The target is 4a-hydroxytetrahydrobiopterin dehydratase from Alphaproteobacteria, and the binder is a 125-residue nanobody.

Target sequence: MLQQLAGWSFVEGEKIIERRYRFPDFAAALAFVNQVGALAESEGHHPDFSFGWGYVTLSLHTHSIGGLHENDFILAARIDALNASR

Starting nanobody: QVQLVESGGGSVQAGGSLRLSCAASGRTDSIALMAWFRQAPGKERENVAVINLSGGLTYYAESVKGRFTISRDNAKNTVYLQMNSLKPEDTAVYYCAALDVSLPPPSGKSGYDYWGQGTQVTVSS

Modelled complex:
Amino acid sequence: MLQQLAGWSFVEGEKIIERRYRFPDFAAALAFVNQVGALAESEGHHPDFSFGWGYVTLSLHTHSIGGLHENDFILAARIDALNASR
Amino acid sequence: QVQLVESGGGSVQAGGSLRLSCAASGRTDSIALMAWFRQAPGKERENVAVINLSGGLTYYAESVKGRFTISRDNAKNTVYLQMNSLKPEDTAVYYCAALDVSLPPPSGKSGYDYWGQGTQVTVSS
């Protein structure tokens, strides 16, 4: 079960928005990473992932400008909707 | 089945302020983002500000950062754009947009599913 403790927040001086997730084990974290990865690929916009046993961290920014763009917020909203559809 | 209605546009002298409102009605429970765009004559429509409705996180275009504030009324499905220190280059039609996460992503680059009719803002020098 995906547990949402907090929403997206600014990091890196407001150059990145980031969201952290907790999971019961590594298999659940990996499954979420794959689900987000498939969505990102279909959107043509990709997060940076950091994940391991029981956690995933998603970081969004736009590499070509070294900061945030509205597309980062669109992808973040789509990622949040994955929880609603499960 | 979401309707967006902008209001609050008008004419103002440079340095002045205006507050735009966007009222969302209909089936709004899956609206995750609301945004303001603007289009000046002869220019492409550009994003001005975005608000995430679940957490309140905001994004601003560099040209308006520090001068404009996007906010929402938690008691209503209304989003505001407070525009301070207005400049003649802010003259444009301002549009409200909303992202409905229950719909498949649009094939275009905009990403927003619903748009208002626009409200004119004119800033005279």

The site centres on a target helix carrying Glu70, Phe73, Ile74, Ala77 and Arg78, bordered by Trp8, Phe10, Glu43 and Leu68. Numbering is sequential along each chain and follows no antibody scheme. All structures and binding effects here are calculated, and only experiments could confirm them. Each candidate is built on the working design, the best one so far, and compared with it.

## Tyr59His and Val101Ala

In the binder, Tyr59 of CDR2 lies against target Leu68, His69, Glu70 and Phe73, while Val101 of CDR3 meets target Ala77 and Ala81. What happens when Tyr59His and Val101Ala shrink both?

The pair is predicted to be neutral, and the working design stays. His59 gives up the Glu70 contact but hydrogen-bonds to the Leu68 backbone, while Ala101 only grazes the helix. Binder Val50 gains contact with target Phe73, and binder Gly111 a backbone hydrogen bond to target Arg78, so gains and losses may cancel.

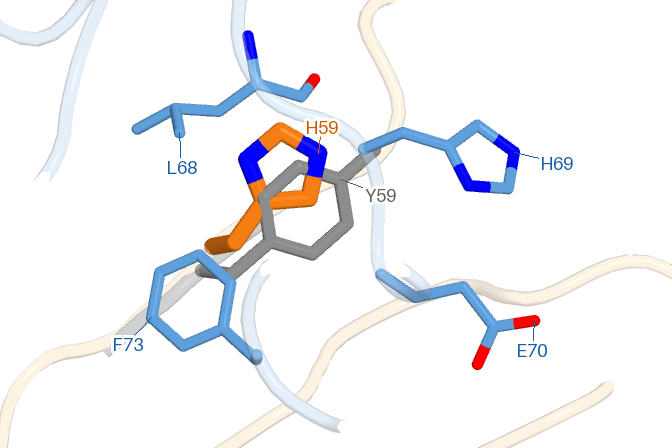
Tyr59His beside target Leu68, His69, Glu70 and Phe73, with the old side chain gray, the new one orange and target residues blue. These views use one predicted model apiece and draw its polar contacts as dashes; the description keeps to bonds found in a majority of the models.

## Val50Leu and Leu99Tyr

Binder Val50 in CDR2 only brushes target Glu70 and Phe73, and Leu99 in CDR3 rests on target Arg78. How do the larger side chains of Val50Leu and Leu99Tyr fare?

They are strongly disfavored by the calculation and are dropped. No reliable bound arrangement emerges, so crowding is only a guess at the cause.

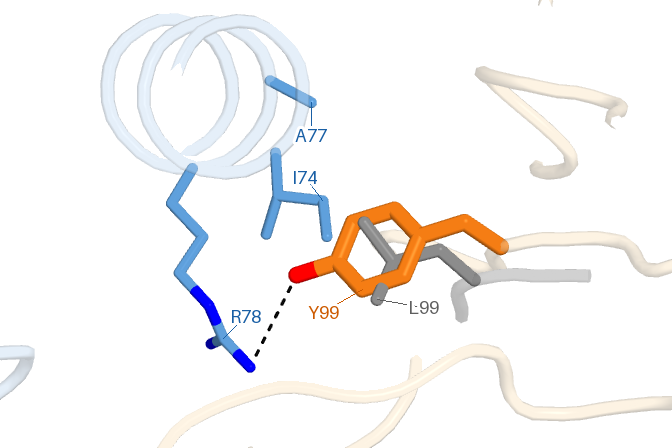
Leu99Tyr with target Ile74, Ala77 and Arg78.

## Leu57Ser and Gly111Tyr

Leu57 in CDR2 covers target Trp8, Phe10 and Phe73, while Gly111 in CDR3 hardly reaches target Ile74 and Arg78. What follows from Leu57Ser with Gly111Tyr?

This candidate is expected to reduce affinity greatly and is set aside. Its placement on the target is uncertain. Small, polar serine would probably cover the aromatic patch poorly, though replacing flexible glycine could also disturb CDR3.

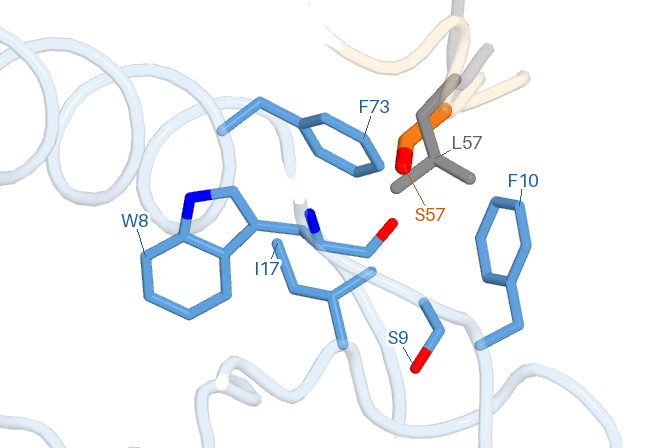
Leu57Ser with target Trp8, Ser9, Phe10, Ile17 and Phe73.

## Thr58Asp and Leu99Phe

Thr58 in CDR2 skims target Phe10 and Phe73, and binder Leu99 leans on target Arg78. What do a charge from Thr58Asp and a ring from Leu99Phe bring?

Together they are predicted to be deleterious, and neither is kept. There is no dependable complex to inspect, but aspartate may be costly to strip of water near aromatic rings, or phenylalanine may be too bulky.

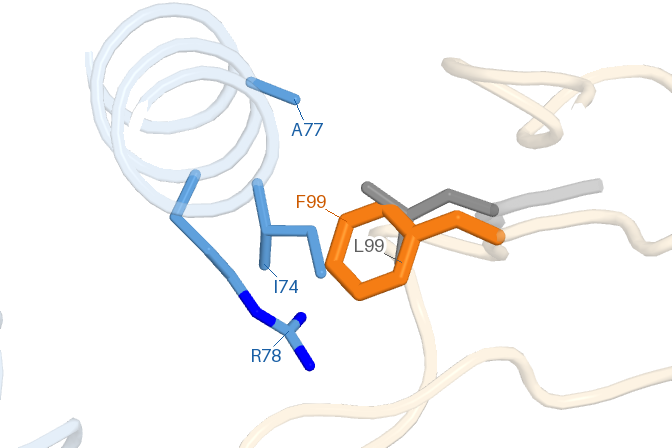
Leu99Phe with target Ile74, Ala77 and Arg78.

## Ala32Val, Leu57Val and Tyr112Ile

Ala32 in CDR1 lightly touches target Ala77, binder Leu57 covers target Trp8, Phe10 and Phe73, and Tyr112 in CDR3 meets target Ile74. How does the site respond to Ala32Val, Leu57Val and Tyr112Ile?

The calculation strongly disfavors the set, leaving the working design unchanged. The binding geometry is unresolved. All three new residues are hydrophobic, which suggests that reach and shape matter as well as hydrophobicity.

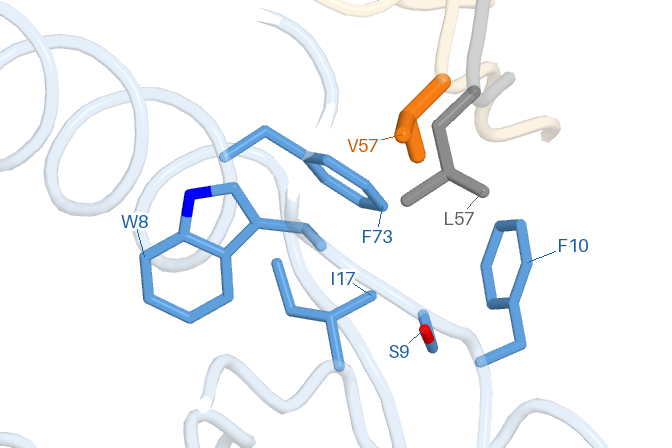
Leu57Val with target Trp8, Ser9, Phe10, Ile17 and Phe73.

## Asn52Leu

Asn52 in CDR2 makes no lasting contact with the target. Does Asn52Leu, which swaps an amide for a hydrocarbon of similar size, make a difference?

It is expected to enhance affinity and enters the working design. Leu52 settles against target Trp8 and Ala77, probably burying nonpolar surface that asparagine leaves uncovered. Because this substitution comes alone, the credit is its own.

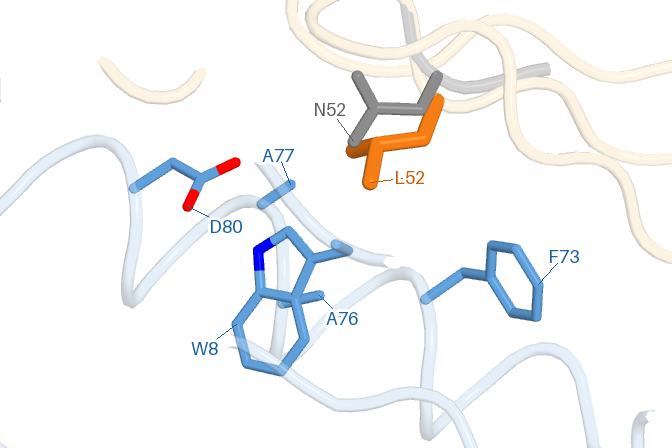
Asn52Leu with target Trp8, Phe73, Ala76, Ala77 and Asp80.

## Ser54Lys, Leu57Met and Tyr59Phe

In CDR2, Ser54 hydrogen-bonds to target Asp80, Leu57 now touches target Trp8, Ser9, Phe10 and Ile17, and Tyr59 meets target Leu68, His69, Glu70 and Phe73. What is the net effect of Ser54Lys, Leu57Met and Tyr59Phe?

The combination is favored by the calculation, and all three carry forward. Lys54 loses the hydrogen bond, Phe59 keeps the same neighbours, and Met57 adds Phe73. Binder Phe37 also gains contact with target Glu70, and binder Val101 a backbone hydrogen bond to target Arg78. Flexible methionine may fit the aromatic patch better, although its contribution is not isolated.

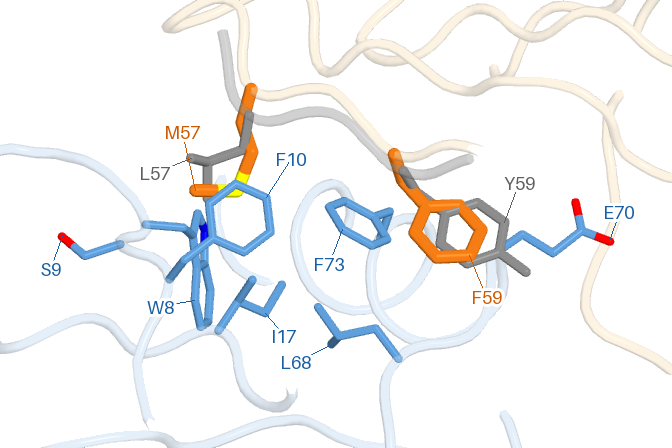
Leu57Met and Tyr59Phe with target Trp8, Phe10, Ile17, Leu68, Glu70 and Phe73.

## Phe59Met and Tyr112Asp

Binder Phe59 lies against target Leu68, His69, Glu70 and Phe73. Binder Tyr112 touches target Ile74 and now hydrogen-bonds to Glu70. What if Phe59Met and Tyr112Asp replace both rings?

The change is predicted to be highly deleterious and is discarded. No trustworthy complex results. Aspartate near target Glu70 could be repelled, and both positions lose a flat packing surface.

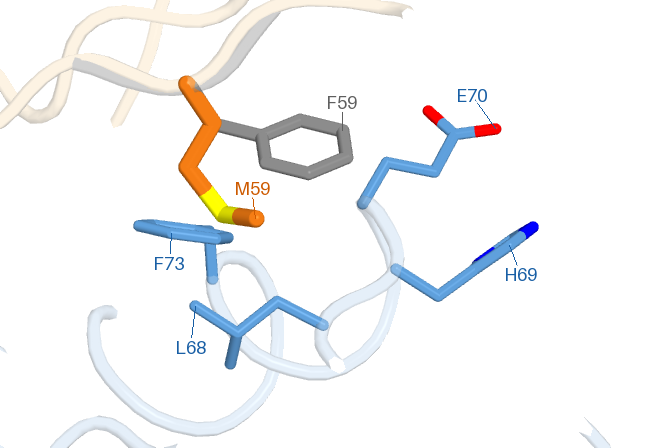
Phe59Met, overlaid on the earlier design's pose, with target Leu68, His69, Glu70 and Phe73.

## Leu52Val

Binder Leu52 currently sits against target Phe73 and Ala77. How does Leu52Val, one carbon smaller, compare?

It is expected to reduce affinity, so leucine stays. Val52 retains only a glancing contact with Phe73. Hydrophobic character alone seems insufficient here, since the side chain must also span the gap to the helix.

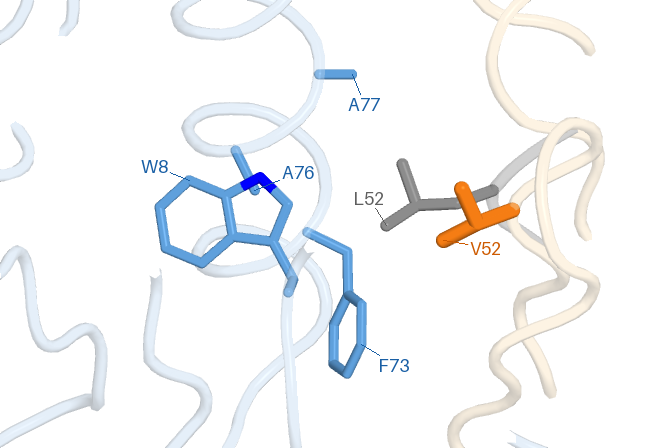
Leu52Val with target Trp8, Phe73, Ala76 and Ala77.

## Leu99Val and Tyr112Phe

Binder Leu99 and Tyr112 both now touch target Ile74, and the tyrosine hydrogen-bonds to target Glu70. What comes of trimming them with Leu99Val and Tyr112Phe?

The pair is predicted to be beneficial and joins the working design. Both still touch Ile74, and Phe112 rests against Glu70 without the hydrogen bond. Binder Asp113 gains a salt bridge to target Arg78, while binder Val101 loses its backbone bond there. Binder Leu33 and Phe59 lose contact with target Ala77 and Glu70, respectively. The smaller residues may let CDR3 resettle, with the salt bridge offsetting these losses.

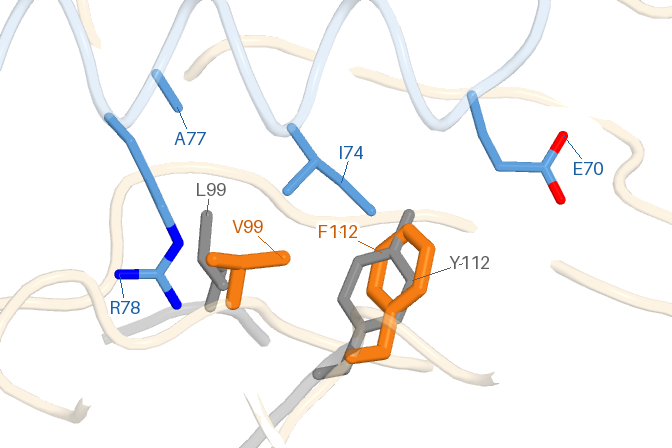
Tyr112Phe and Leu99Val with target Glu70, Ile74, Ala77 and Arg78.

## Ala32Ser, Val101Tyr and Pro106Gln

Binder Val101 nestles among target Ala77, Arg78 and Ala81, while binder Ala32 and Pro106 just brush Ala77 and Arg78, respectively. Where do Ala32Ser, Val101Tyr and Pro106Gln lead?

This candidate is heavily disfavored by the calculation and goes no further. Tyr101 keeps only Ala81, Gln106 has no persistent contact, and Ser32 remains marginal. Binder Leu33 trades target Ile74 for Ala77. Tyrosine may be too large to sit close to the helix, and losing proline may loosen the loop.

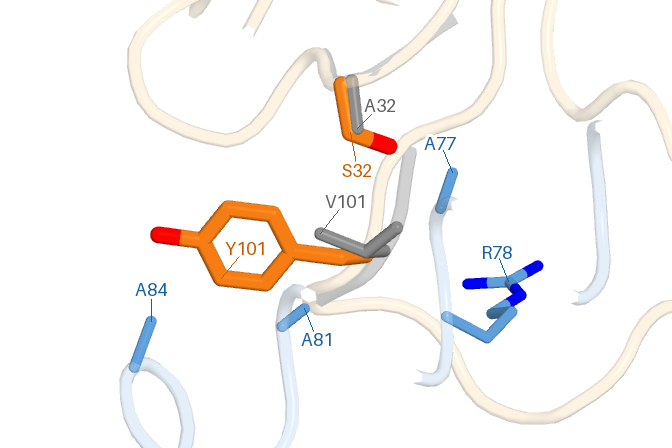
Val101Tyr and Ala32Ser with target Ala77, Arg78, Ala81 and Ala84.

## Val50Lys and Leu103Tyr

Binder Val50 now presses on target Phe73, and Leu103 in CDR3 hydrogen-bonds through its backbone to target Arg78. What do Val50Lys and Leu103Tyr do?

They are expected to reduce affinity sharply and are not adopted. The binder cannot be placed with confidence. Burying a lysine charge against Phe73 is a plausible cause, though the tyrosine could contribute.

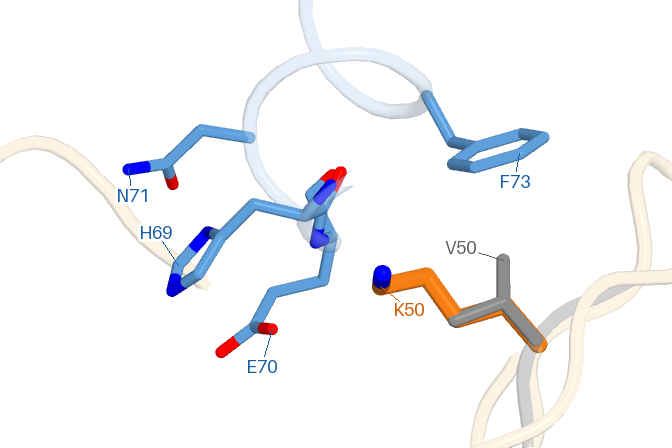
Val50Lys, overlaid on the earlier design's pose, with target His69, Glu70, Asn71 and Phe73.

## Ala32Gly and Phe59Trp

Binder Ala32 grazes target Ala77, and binder Phe59 touches target Leu68 and Phe73. What results when Ala32Gly removes a methyl group and Phe59Trp enlarges the ring?

The calculation favors this candidate, which becomes the working design. Trp59 adds target Phe10 and His69, while Gly32 still scarcely meets Ala77. Binder Leu52 gains target Trp8 and Ala76, and binder Lys54 reaches target Asp80. The broader indole probably fills its space more fully, although glycine may also help by making room.

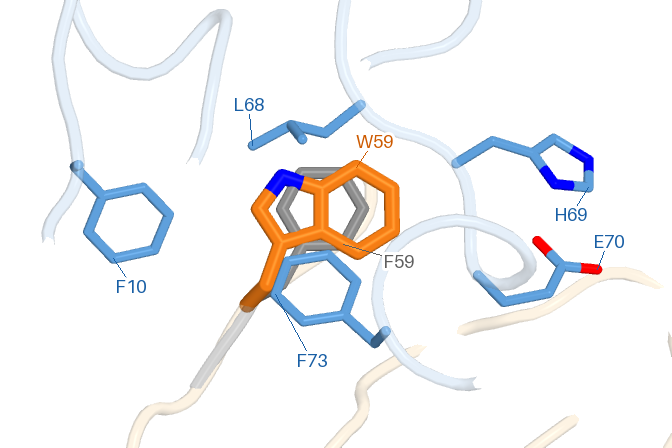
Phe59Trp with target Phe10, Leu68, His69, Glu70 and Phe73.

## Leu52Lys, Val99Asn and Phe112Leu

Binder Leu52 contacts target Trp8, Ala76 and Ala77. Binder Val99 and Phe112 share target Ile74, with the ring also meeting target Glu70. How do Leu52Lys, Val99Asn and Phe112Leu perform?

They are predicted to be severely deleterious, so the working design stands. No convincing binding mode appears. Charged or polar groups at two nonpolar contacts would likely shed water without finding new partners.

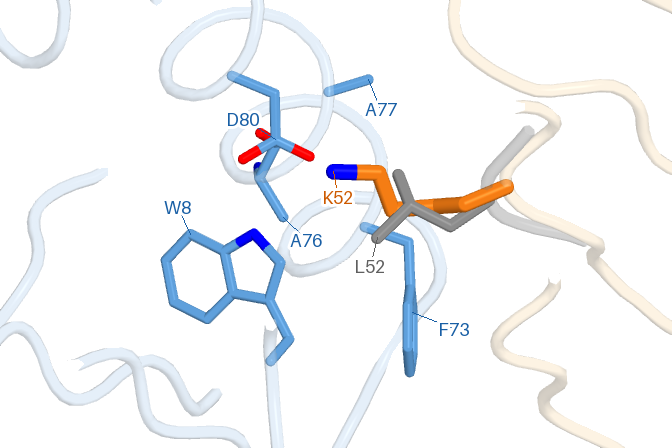
Leu52Lys, overlaid on the earlier design's pose, with target Trp8, Phe73, Ala76, Ala77 and Asp80.

## Leu52Glu, Val101Gly and Phe112Gly

Binder Leu52 and Phe112 start from those same contacts, and binder Val101 meets target Ala77, Arg78 and Ala81. What about Leu52Glu with Val101Gly and Phe112Gly?

This set is expected to reduce affinity by a wide margin and is left behind. Its contacts cannot be assigned reliably. The glycines remove packing side chains, and glutamate would face a nonpolar patch near target Asp80, so several causes are possible.

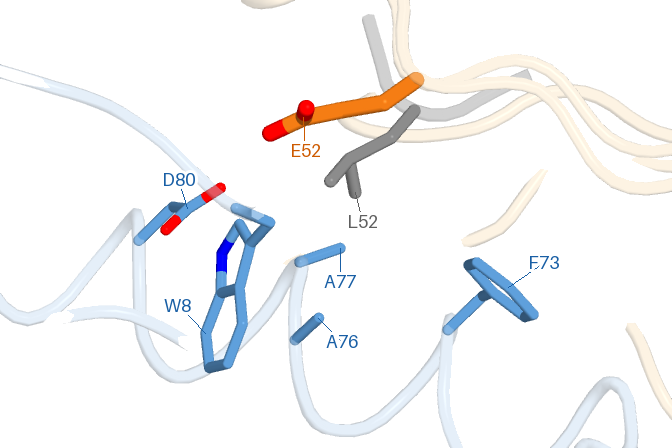
Leu52Glu, overlaid on the earlier design's pose, with target Trp8, Phe73, Ala76, Ala77 and Asp80.

## Gly32Val and Asp100Arg

Binder Gly32 makes faint contact with target Ala77, as Asp100 in CDR3 does with target Arg78. Do Gly32Val and Asp100Arg shift the balance?

The pair is disfavored by the calculation and is not retained. Binder Val32 and Leu33 now press on Ala77, and Arg100 forms a backbone hydrogen bond to Arg78. However, binder Leu52 loses target Ala76, and binder Val101 loses Ala77 and Arg78. The new contacts may displace more useful ones.

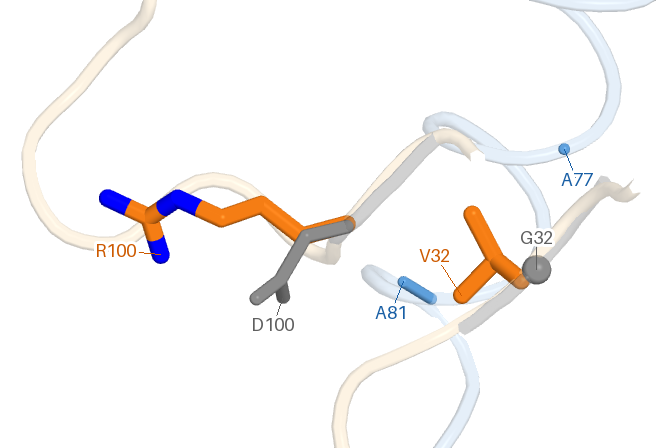
Gly32Val and Asp100Arg with target Ala77 and Ala81.

## What the predictions favor

The best design overall carries Ala32Gly, Asn52Leu, Ser54Lys, Leu57Met, Tyr59Trp, Leu99Val and Tyr112Phe. Together these are expected to enhance affinity greatly over the start, and the interface is modelled with confidence.

Final nanobody: QVQLVESGGGSVQAGGSLRLSCAASGRTDSIGLMAWFRQAPGKERENVAVILLKGGMTWYAESVKGRFTISRDNAKNTVYLQMNSLKPEDTAVYYCAAVDVSLPPPSGKSGFDYWGQGTQVTVSS

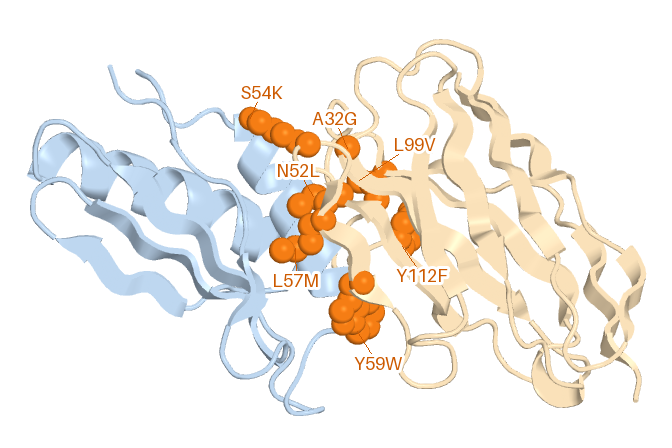
The whole final complex, with the target pale blue, the binder pale orange and side chains that differ from the start as orange spheres.

The predictions favor a hydrophobic CDR2 over target Trp8, Phe10 and Phe73: leucine for reach at binder position 52, a long flexible side chain at 57 and a broad aromatic ring at 59. Along the target helix, they favor compact valines at binder positions 50, 99 and 101, phenylalanine at 112 and little bulk at 32.

Polar contacts surround this modelled core. Target Arg78 engages binder Asp113 and the Leu103 backbone, target Glu43 hydrogen-bonds to binder Ser110, and target Glu14 forms a salt bridge with binder Lys65.

Only position 52 is tested alone, so the other preferences are inferred from combinations. Within that limit, the predictions argue against charges at binder positions 50 and 52, shorter side chains at 52 and 57, aromatic bulk at 99 and 101, and loss of the ring at 59 or 112.